The target was the bacterial Pleckstrin homology domain-containing protein from Bombilactobacillus bombi.

Target sequence: MNNRIEVNDKRLTIVPIGLDKLWSFKSKLSIPLDHVVGATIDAGIWKDQKGIRNPGLGLPNKLAGTFISQGERTFWNAIIKDDPIVIQLRNEEFVRIVVSMPRSQARQIVDRINSSI

Starting nanobody, numbered sequentially along the chain: QVQLVESGGGMVQPGGSLRLSCAASGFSFRIYAMAWVRRAPGKGPEWVSTIRAFDGKTYYADSVKGRFTISRDNAKNTLYLQMNSLKPEDTALYYCARADPGSYDSGSLNFDYWGQGTQVTVSS

Computed backbone of the complex, before any changes:
Amino acid sequence: MNNRIEVNDKRLTIVPIGLDKLWSFKSKLSIPLDHVVGATIDAGIWKDQKGIRNPGLGLPNKLAGTFISQGERTFWNAIIKDDPIVIQLRNEEFVRIVVSMPRSQARQIVDRINSSI
Amino acid sequence: QVQLVESGGGMVQPGGSLRLSCAASGFSFRIYAMAWVRRAPGKGPEWVSTIRAFDGKTYYADSVKGRFTISRDNAKNTLYLQMNSLKPEDTALYYCARADPGSYDSGSLNFDYWGQGTQVTVSS
């Protein structure tokens, strides 16, 4: 598990775990829930053009950090063997967040996010 | 329980148009990528089109590109396929399918639920 994801009444919080704080260059992301458009699991996101790292880690099976494509910033902390949760944002530095979790946890978190917004 | 119900199929002449609909229930429709898959007589399933959930990006098989348009209405929990310039080779049973986002094999979408299908027949 590379991430802890928490949802309270007002905020979505994403905490990269262990060494992923280093690779992603973020200890925590905290987003107001009214800035969250929605969340989904979509393994197809790996086929999208990721853009330029600024800063971040890019390996064939792991992405961490900030990626810029077509002027849009995406935060990644994902490994290819887990399910990628894609969280779309509004009014934020990042237009989307892509973080991975094992399937059962990913489905639970997505449902929790979407029921809270 | 997950339910996908296709409609809008029928018989049409070559060059004609049809619009397929898929009513979804029993799950949070807006969070899933959705697809159309077809099966021609005596053949295996063929992926037709996918629409992504979070940004609505669309993908098409080469055989239908420029002729078919996938769309969705999240408020109505409904997936659509507008089929124009239909050809005899488009004759098939068309299924609405829900993507299984947990599979990353080859990076292709897999489907965990689909409906009973709606028949499209294109003949002169």
């Amino acid at each position: 598990m590379n991430n802890r994801i928490e949802v309270n009444d007002k905020r979505l919080t994403i905490v990269p775990i262990g060494l992923d704080k280093l690779w992603s260059f973020k200890s925590k992301l905290s987003i107001p829930l009214d800035h969250v458009v929605g969340a989904t699991i979509d393994a197809g996101i790996w086929k999208d053009q990721k853009g330029i790292r600024n800063p971040g880690l890019g390996l064939p099976n792991k992405l961490a950090g900030t990626f810029i494509s077509q002027g849009e910033r995406t935060f990644w902390n994902a490994i290819i063997k887990d399910d990628p949760i894609v969280i779309q944002l509004r009014n934020e530095e990042f237009v989307r967040i892509v973080v991975s979790m094992p399937r059962s946890q990913a489905r639970q978190i997505v449902d929790r996010i979407n029921s809270s917004i | 329980q997950v339910q996908l119900v296709e409609s809008g199929g029928g018989m049409v002449q070559p060059g004609g148009s049809l619009r397929l609909s898929c009513a979804a229930s029993g799950f949070s429709f807006r969070i899933y990528a959705m697809a159309w898959v077809r099966r021609a007589p005596g053949k295996g399933p063929e992926w037709v089109s996918t629409i992504r959930a979070f940004d609505g990006k669309t993908y098409y098989a080469d055989s239908v590109k420029g002729r078919f348009t996938i769309s969705r209405d999240n408020a109505k929990n409904t997936l659509y396929l507008q089929m124009n310039s239909l050809k005899p080779e488009d004759t098939a049973l068309y299924y609405c399918a829900r993507a299984d986002p947990g599979s990353y094999d080859s990076g292709s979408l897999n489907f965990d639920y689909w409906g009973q299908g709606t028949q499209v027949t294109v003949s002169s």

All structures and effects on binding described here are a prediction model's plausible estimates, not measurements.

## Variant 1: S103T and S106Y

Two mutations in the nanobody's CDR3 loop, S103T and S106Y, were predicted to strengthen binding. The starting design could not be placed reliably on the target, but this variant could. Its Tyr106 hydrogen-bonded to target Asp42 and lay against the helical Gly44, while its Thr103 only grazed target Ala43 and Gly44. The contacts pointed to the tyrosine, though the pairing left the credit open. This variant became the template, the design on which further mutations were made.

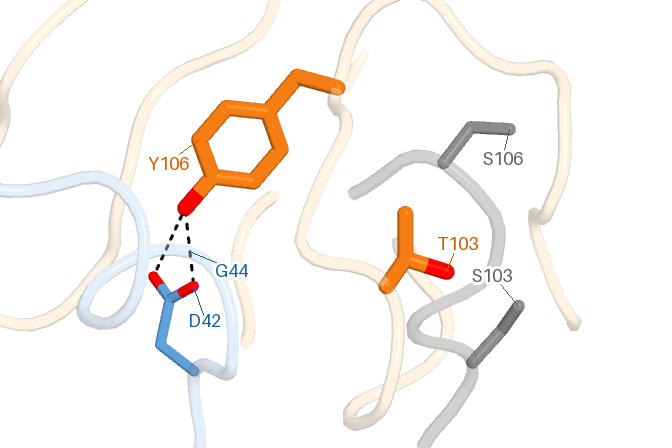
S106Y and S103T near target Asp42 and Gly44, with the old binder laid onto the new pose (old side chains gray, new ones orange, target residues blue). In every panel, a dashed line is a polar contact in that particular model; the text goes by what most predictions agree on, which may be fewer bonds.

## Variant 2: I31L

I31L, in CDR1, scored below the template. The binder's Ile31 had nestled against target Thr40 and Val110, with a backbone-to-backbone hydrogen bond to Ile41. With leucine there was no dependable binding arrangement. Leucine is equally large but branches farther from the backbone, which may have suited this template less well.

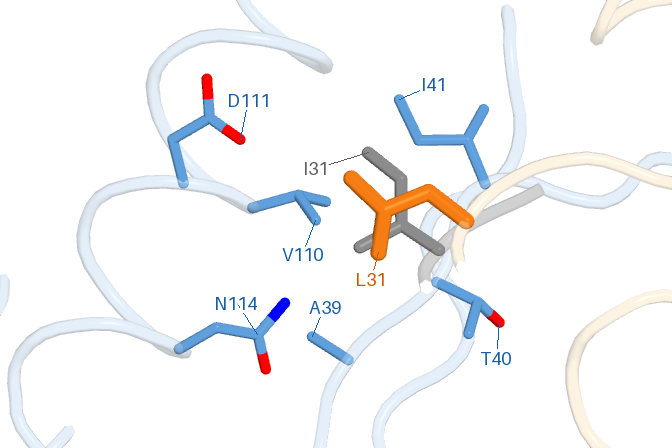
I31L beside target Ala39, Thr40, Ile41, Val110, Asp111 and Asn114.

## Variant 3: I31L, P101F and T103G

Combining I31L with the CDR3 mutations P101F and T103G gave a predicted loss. The binder's Pro101 had rested on target Ile41 and hydrogen-bonded, backbone to backbone, with Ala43. The variant's placement was uncertain, but I31L alone had already had that effect, so the CDR3 mutations could not be blamed.

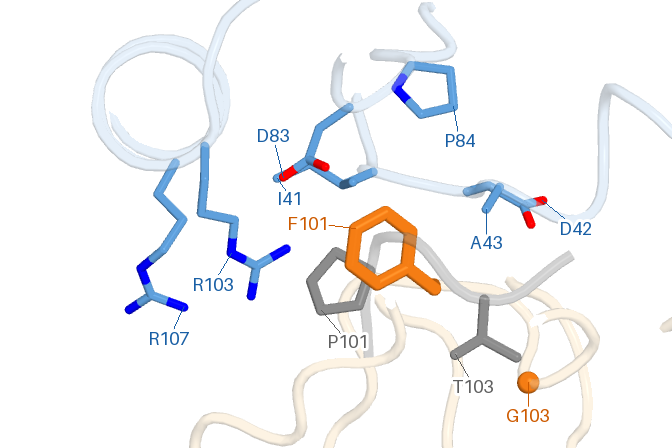
P101F and T103G with target residues including Ile41, Ala43, Asp83 and Arg107.

## Variant 4: S28G, R30K and Y106L

S28G and R30K in CDR1, together with Y106L in CDR3, were expected to reduce affinity. The binder's Ser28 had hydrogen-bonded to target Asp111, and its Tyr106 to target Asp42, whereas its Arg30 had made only glancing contact. Glycine and leucine lack the hydroxyl groups of the residues they replaced, a possible reason why no convincing complex emerged.

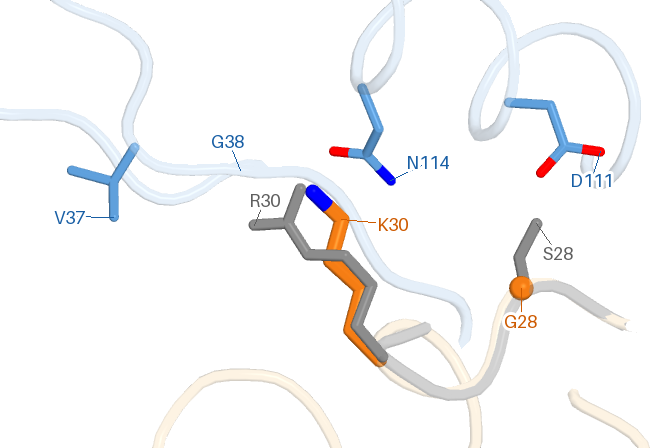
R30K and S28G near target Val37, Gly38, Asp111 and Asn114, with the variant laid onto the template's pose.

## Variant 5: F54T, D105W and Y106N

A variant with F54T in CDR2 and D105W and Y106N in CDR3 scored far below the template. The binder's Phe54 had covered a largely strand-built patch of target Thr40, Asp42, Ile45, Val86 and Gln88, while its Asp105 just brushed target Lys47. The variant had no reliable placement. Threonine offers much less packing surface than phenylalanine, but any of the mutations could have been responsible.

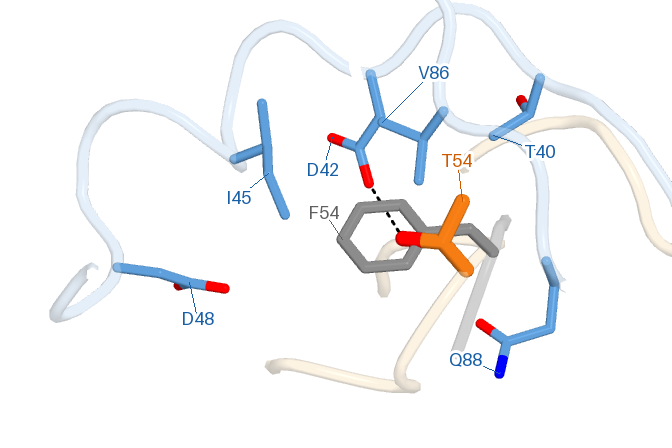
F54T with target Thr40, Asp42, Ile45, Asp48, Val86 and Gln88.

## Variant 6: A33G, R52E and D112K

With A33G in CDR1, R52E in CDR2 and D112K in CDR3, the nanobody was predicted to bind far worse. Salt bridges had joined binder Arg52 to target Asp48 and binder Asp112 to target Arg107, while binder Ala33 scarcely reached target Asp42. Both charge reversals would turn attraction into repulsion, a likely reason why the complex became uncertain, though neither was tested alone.

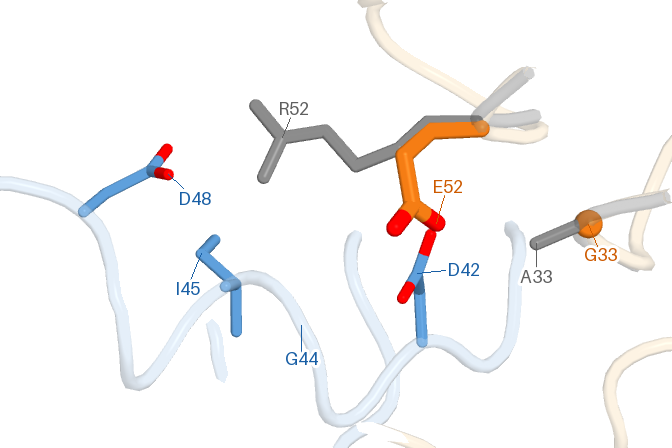
R52E and A33G near target Asp42, Gly44, Ile45 and Asp48, with the variant laid onto the template's pose.

## Variant 7: Y106N

On its own, Y106N brought a large predicted loss. The nanobody no longer had a well-defined position on the target. Asparagine can form hydrogen bonds, but presumably lacked the reach and flat ring needed to engage target Asp42 and Gly44 together. This mutation could therefore have accounted for variant 5's result by itself.

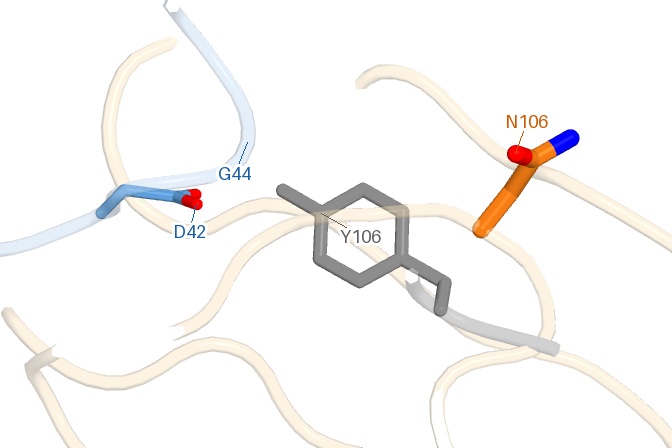
Y106N near target Asp42 and Gly44, with the variant laid onto the template's pose.

## Variant 8: D105E

D105E, which lengthened an acidic CDR3 side chain by one carbon, was expected to enhance affinity. Old and new residues both only skimmed target Lys47, so local contacts did not explain the gain.

The nanobody did shift, however. Its Arg30 gained a hydrogen bond to the backbone of target Val37, and its Phe54 left target Asp42 and Ile45 for Gly38. Its Ile31 lost touch with target Val110, and its Arg52 approached the like-charged target Arg96. This variant became the template.

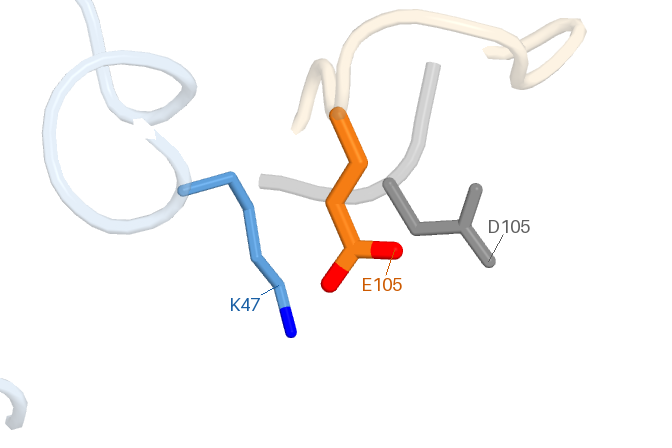
D105E beside target Lys47.

## Variant 9: I31L, P101G and T103S

I31L in CDR1, with P101G and T103S in CDR3, scored above the new template. The binder's Leu31 kept a backbone hydrogen bond to target Thr40 and added packing against the helical Asn114. Its Gly101 gave up proline's contact with target Ile41 but preserved the backbone bond to Ala43, and its Ser103 made only light contact. Elsewhere, binder Phe54 reached target Val37, and binder Tyr104 reached target Ile80.

The shifted pose or a more flexible CDR3 may have accommodated the leucine that had fared poorly before, but no mutation could be credited alone. All three were carried forward.

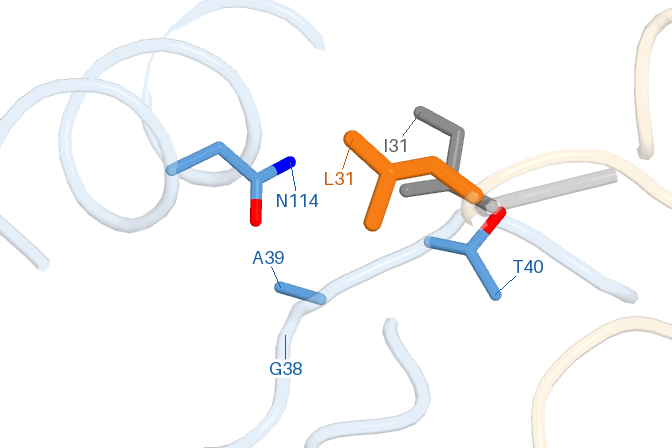
I31L with target Gly38, Ala39, Thr40 and Asn114.

## Variant 10: Y59Q

Y59Q, in CDR2, was predicted to weaken binding. The binder's Tyr59 had lightly touched target Gly44 and Asp48. Glutamine made no consistent contact, although binder Arg52 now leaned on target Asp42. Such marginal changes did not clearly explain the loss, and the tyrosine stayed.

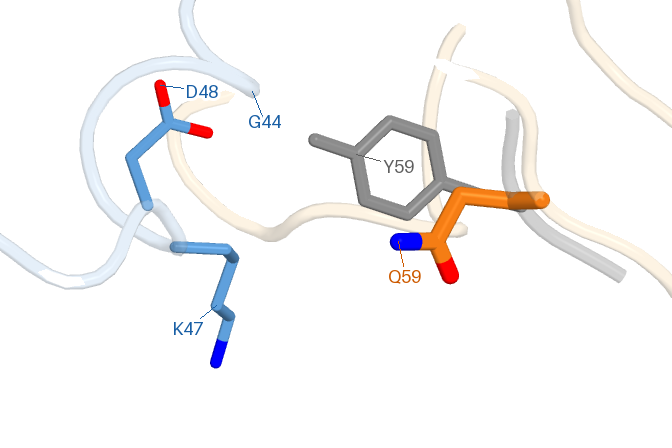
Y59Q near target Gly44, Lys47 and Asp48.

## Variant 11: Y106S

Restoring the starting serine with Y106S gave a variant that scored far below the template. Ser106 had no lasting contact with the target. The binder's Tyr104 took over the interactions with target Asp42 and Gly44 but let go of Ile80, and its Gly101 lost the backbone bond to target Ala43. A new salt bridge from binder Asp100 to target Arg107 apparently did not compensate. This suggested that Tyr106 also helped hold the rest of CDR3 in place.

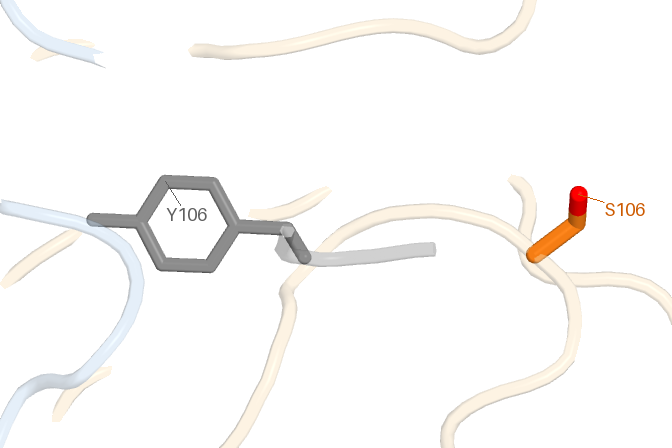
Y106S, with the old binder laid onto the new pose and no target residue close enough to be drawn.

## Variant 12: R30W, F54Y and Y59L

R30W in CDR1, plus F54Y and Y59L in CDR2, was expected to reduce affinity sharply. No trustworthy complex was obtained. In the template, binder Arg30 bonded to the backbone of target Val37, and binder Phe54 lay across target Val37 to Thr40 and Gln88. A bulky tryptophan or an added hydroxyl might have disrupted that fit, and replacing binder Tyr59 had already been unfavorable once, so the cause remained unresolved.

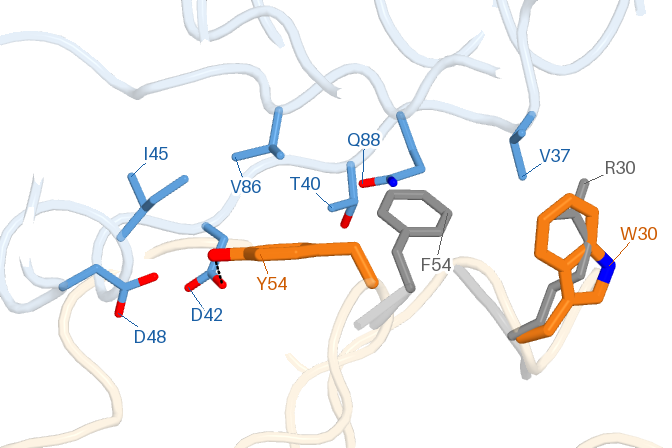
F54Y and R30W with target residues including Val37, Thr40, Val86 and Gln88.

## Variant 13: G102R

G102R, in CDR3, produced a predicted gain. Glycine had hardly touched target Ala43, Asp83 and Arg103. Arginine stretched along target Ile41, Asp83 and Arg103 and formed a salt bridge with Asp83. The added packing and charge pairing seemed to outweigh its closeness to the target's positive Arg103 and Arg107. The mutation joined the template.

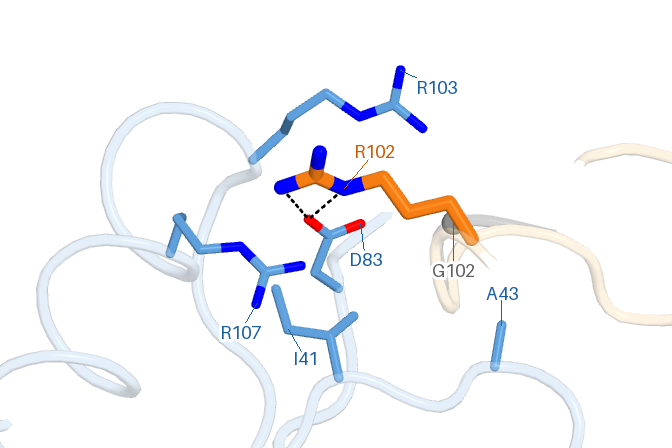
G102R among target Ile41, Ala43, Asp83, Arg103 and Arg107.

## Variant 14: R102P

R102P was predicted to weaken binding greatly. Proline still touched target Asp83 and Arg103, but the salt bridge and the Ile41 contact disappeared. Binder Gly101 also lost its backbone bond to target Ala43, and binder Tyr104 came away from target Ala43 and Trp46, suggesting that proline's rigid ring had distorted the loop. New polar contacts from binder Tyr59 and Asp100 did not appear to make up the difference.

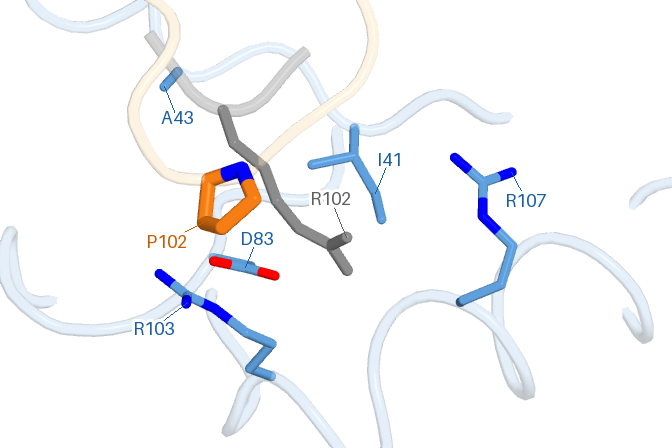
R102P among target Ile41, Ala43, Asp83, Arg103 and Arg107.

## Variant 15: R102Y

The R102Y variant scored far below the template. Tyrosine packed against the same target residues as arginine and added a hydrogen bond to target Arg107, but it could not form a salt bridge with Asp83. Binder Tyr106 also lost its packing against target Asp42. With glycine, proline and tyrosine all trailing arginine, charge pairing probably mattered more here than bulk alone.

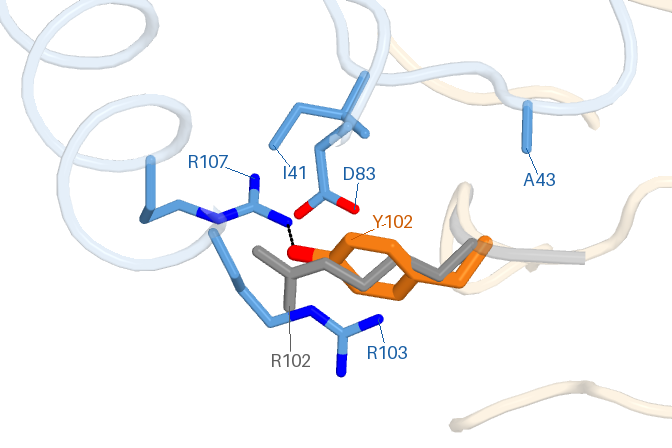
R102Y among target Ile41, Ala43, Asp83, Arg103 and Arg107.

## What the predictions favored

Variant 13 was the best overall and was predicted to bind far better than the start. It carried I31L, P101G, G102R, D105E and S106Y, with position 103 back at serine.

Final sequence: QVQLVESGGGMVQPGGSLRLSCAASGFSFRLYAMAWVRRAPGKGPEWVSTIRAFDGKTYYADSVKGRFTISRDNAKNTLYLQMNSLKPEDTALYYCARADGRSYEYGSLNFDYWGQGTQVTVSS

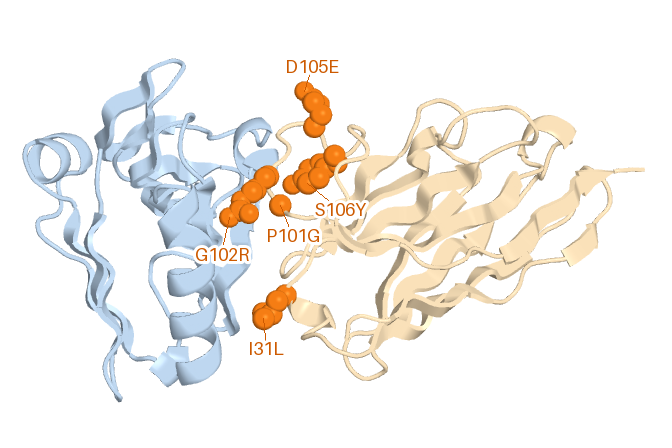
The whole final complex, with the target pale blue, the binder pale orange and side chains that differ from the start as orange spheres.

The predictions most clearly favored two CDR3 side chains: a tyrosine at 106, to hydrogen-bond with target Asp42 and cover Gly44, and a long, positive arginine at 102, to pair with target Asp83. Around them, the binder's small Gly101 and Ser103 bonded to the backbone of target Ala43 and Gly44. Its aromatic Tyr104 sat against target Ala43, Trp46 and Ile80, and its Glu105 formed a salt bridge with target Lys47 in the final model.

In CDR2, the favored design laid Phe54 across the target's strand surface and kept Tyr59 at the edge. It also matched charges, with binder Arg52 and Lys57 facing target Asp48 and binder Asp55 facing target Arg96. In CDR1, Arg30 bonded to the backbone of target Val37 and Leu31 met target Asn114, although leucine's merit seemed to depend on context. Many of these supporting positions were never tested individually.

The predictions argued against smaller side chains at binder position 106, uncharged ones at 102, glutamine at 59, and reversing the charges at 52 and 112 together.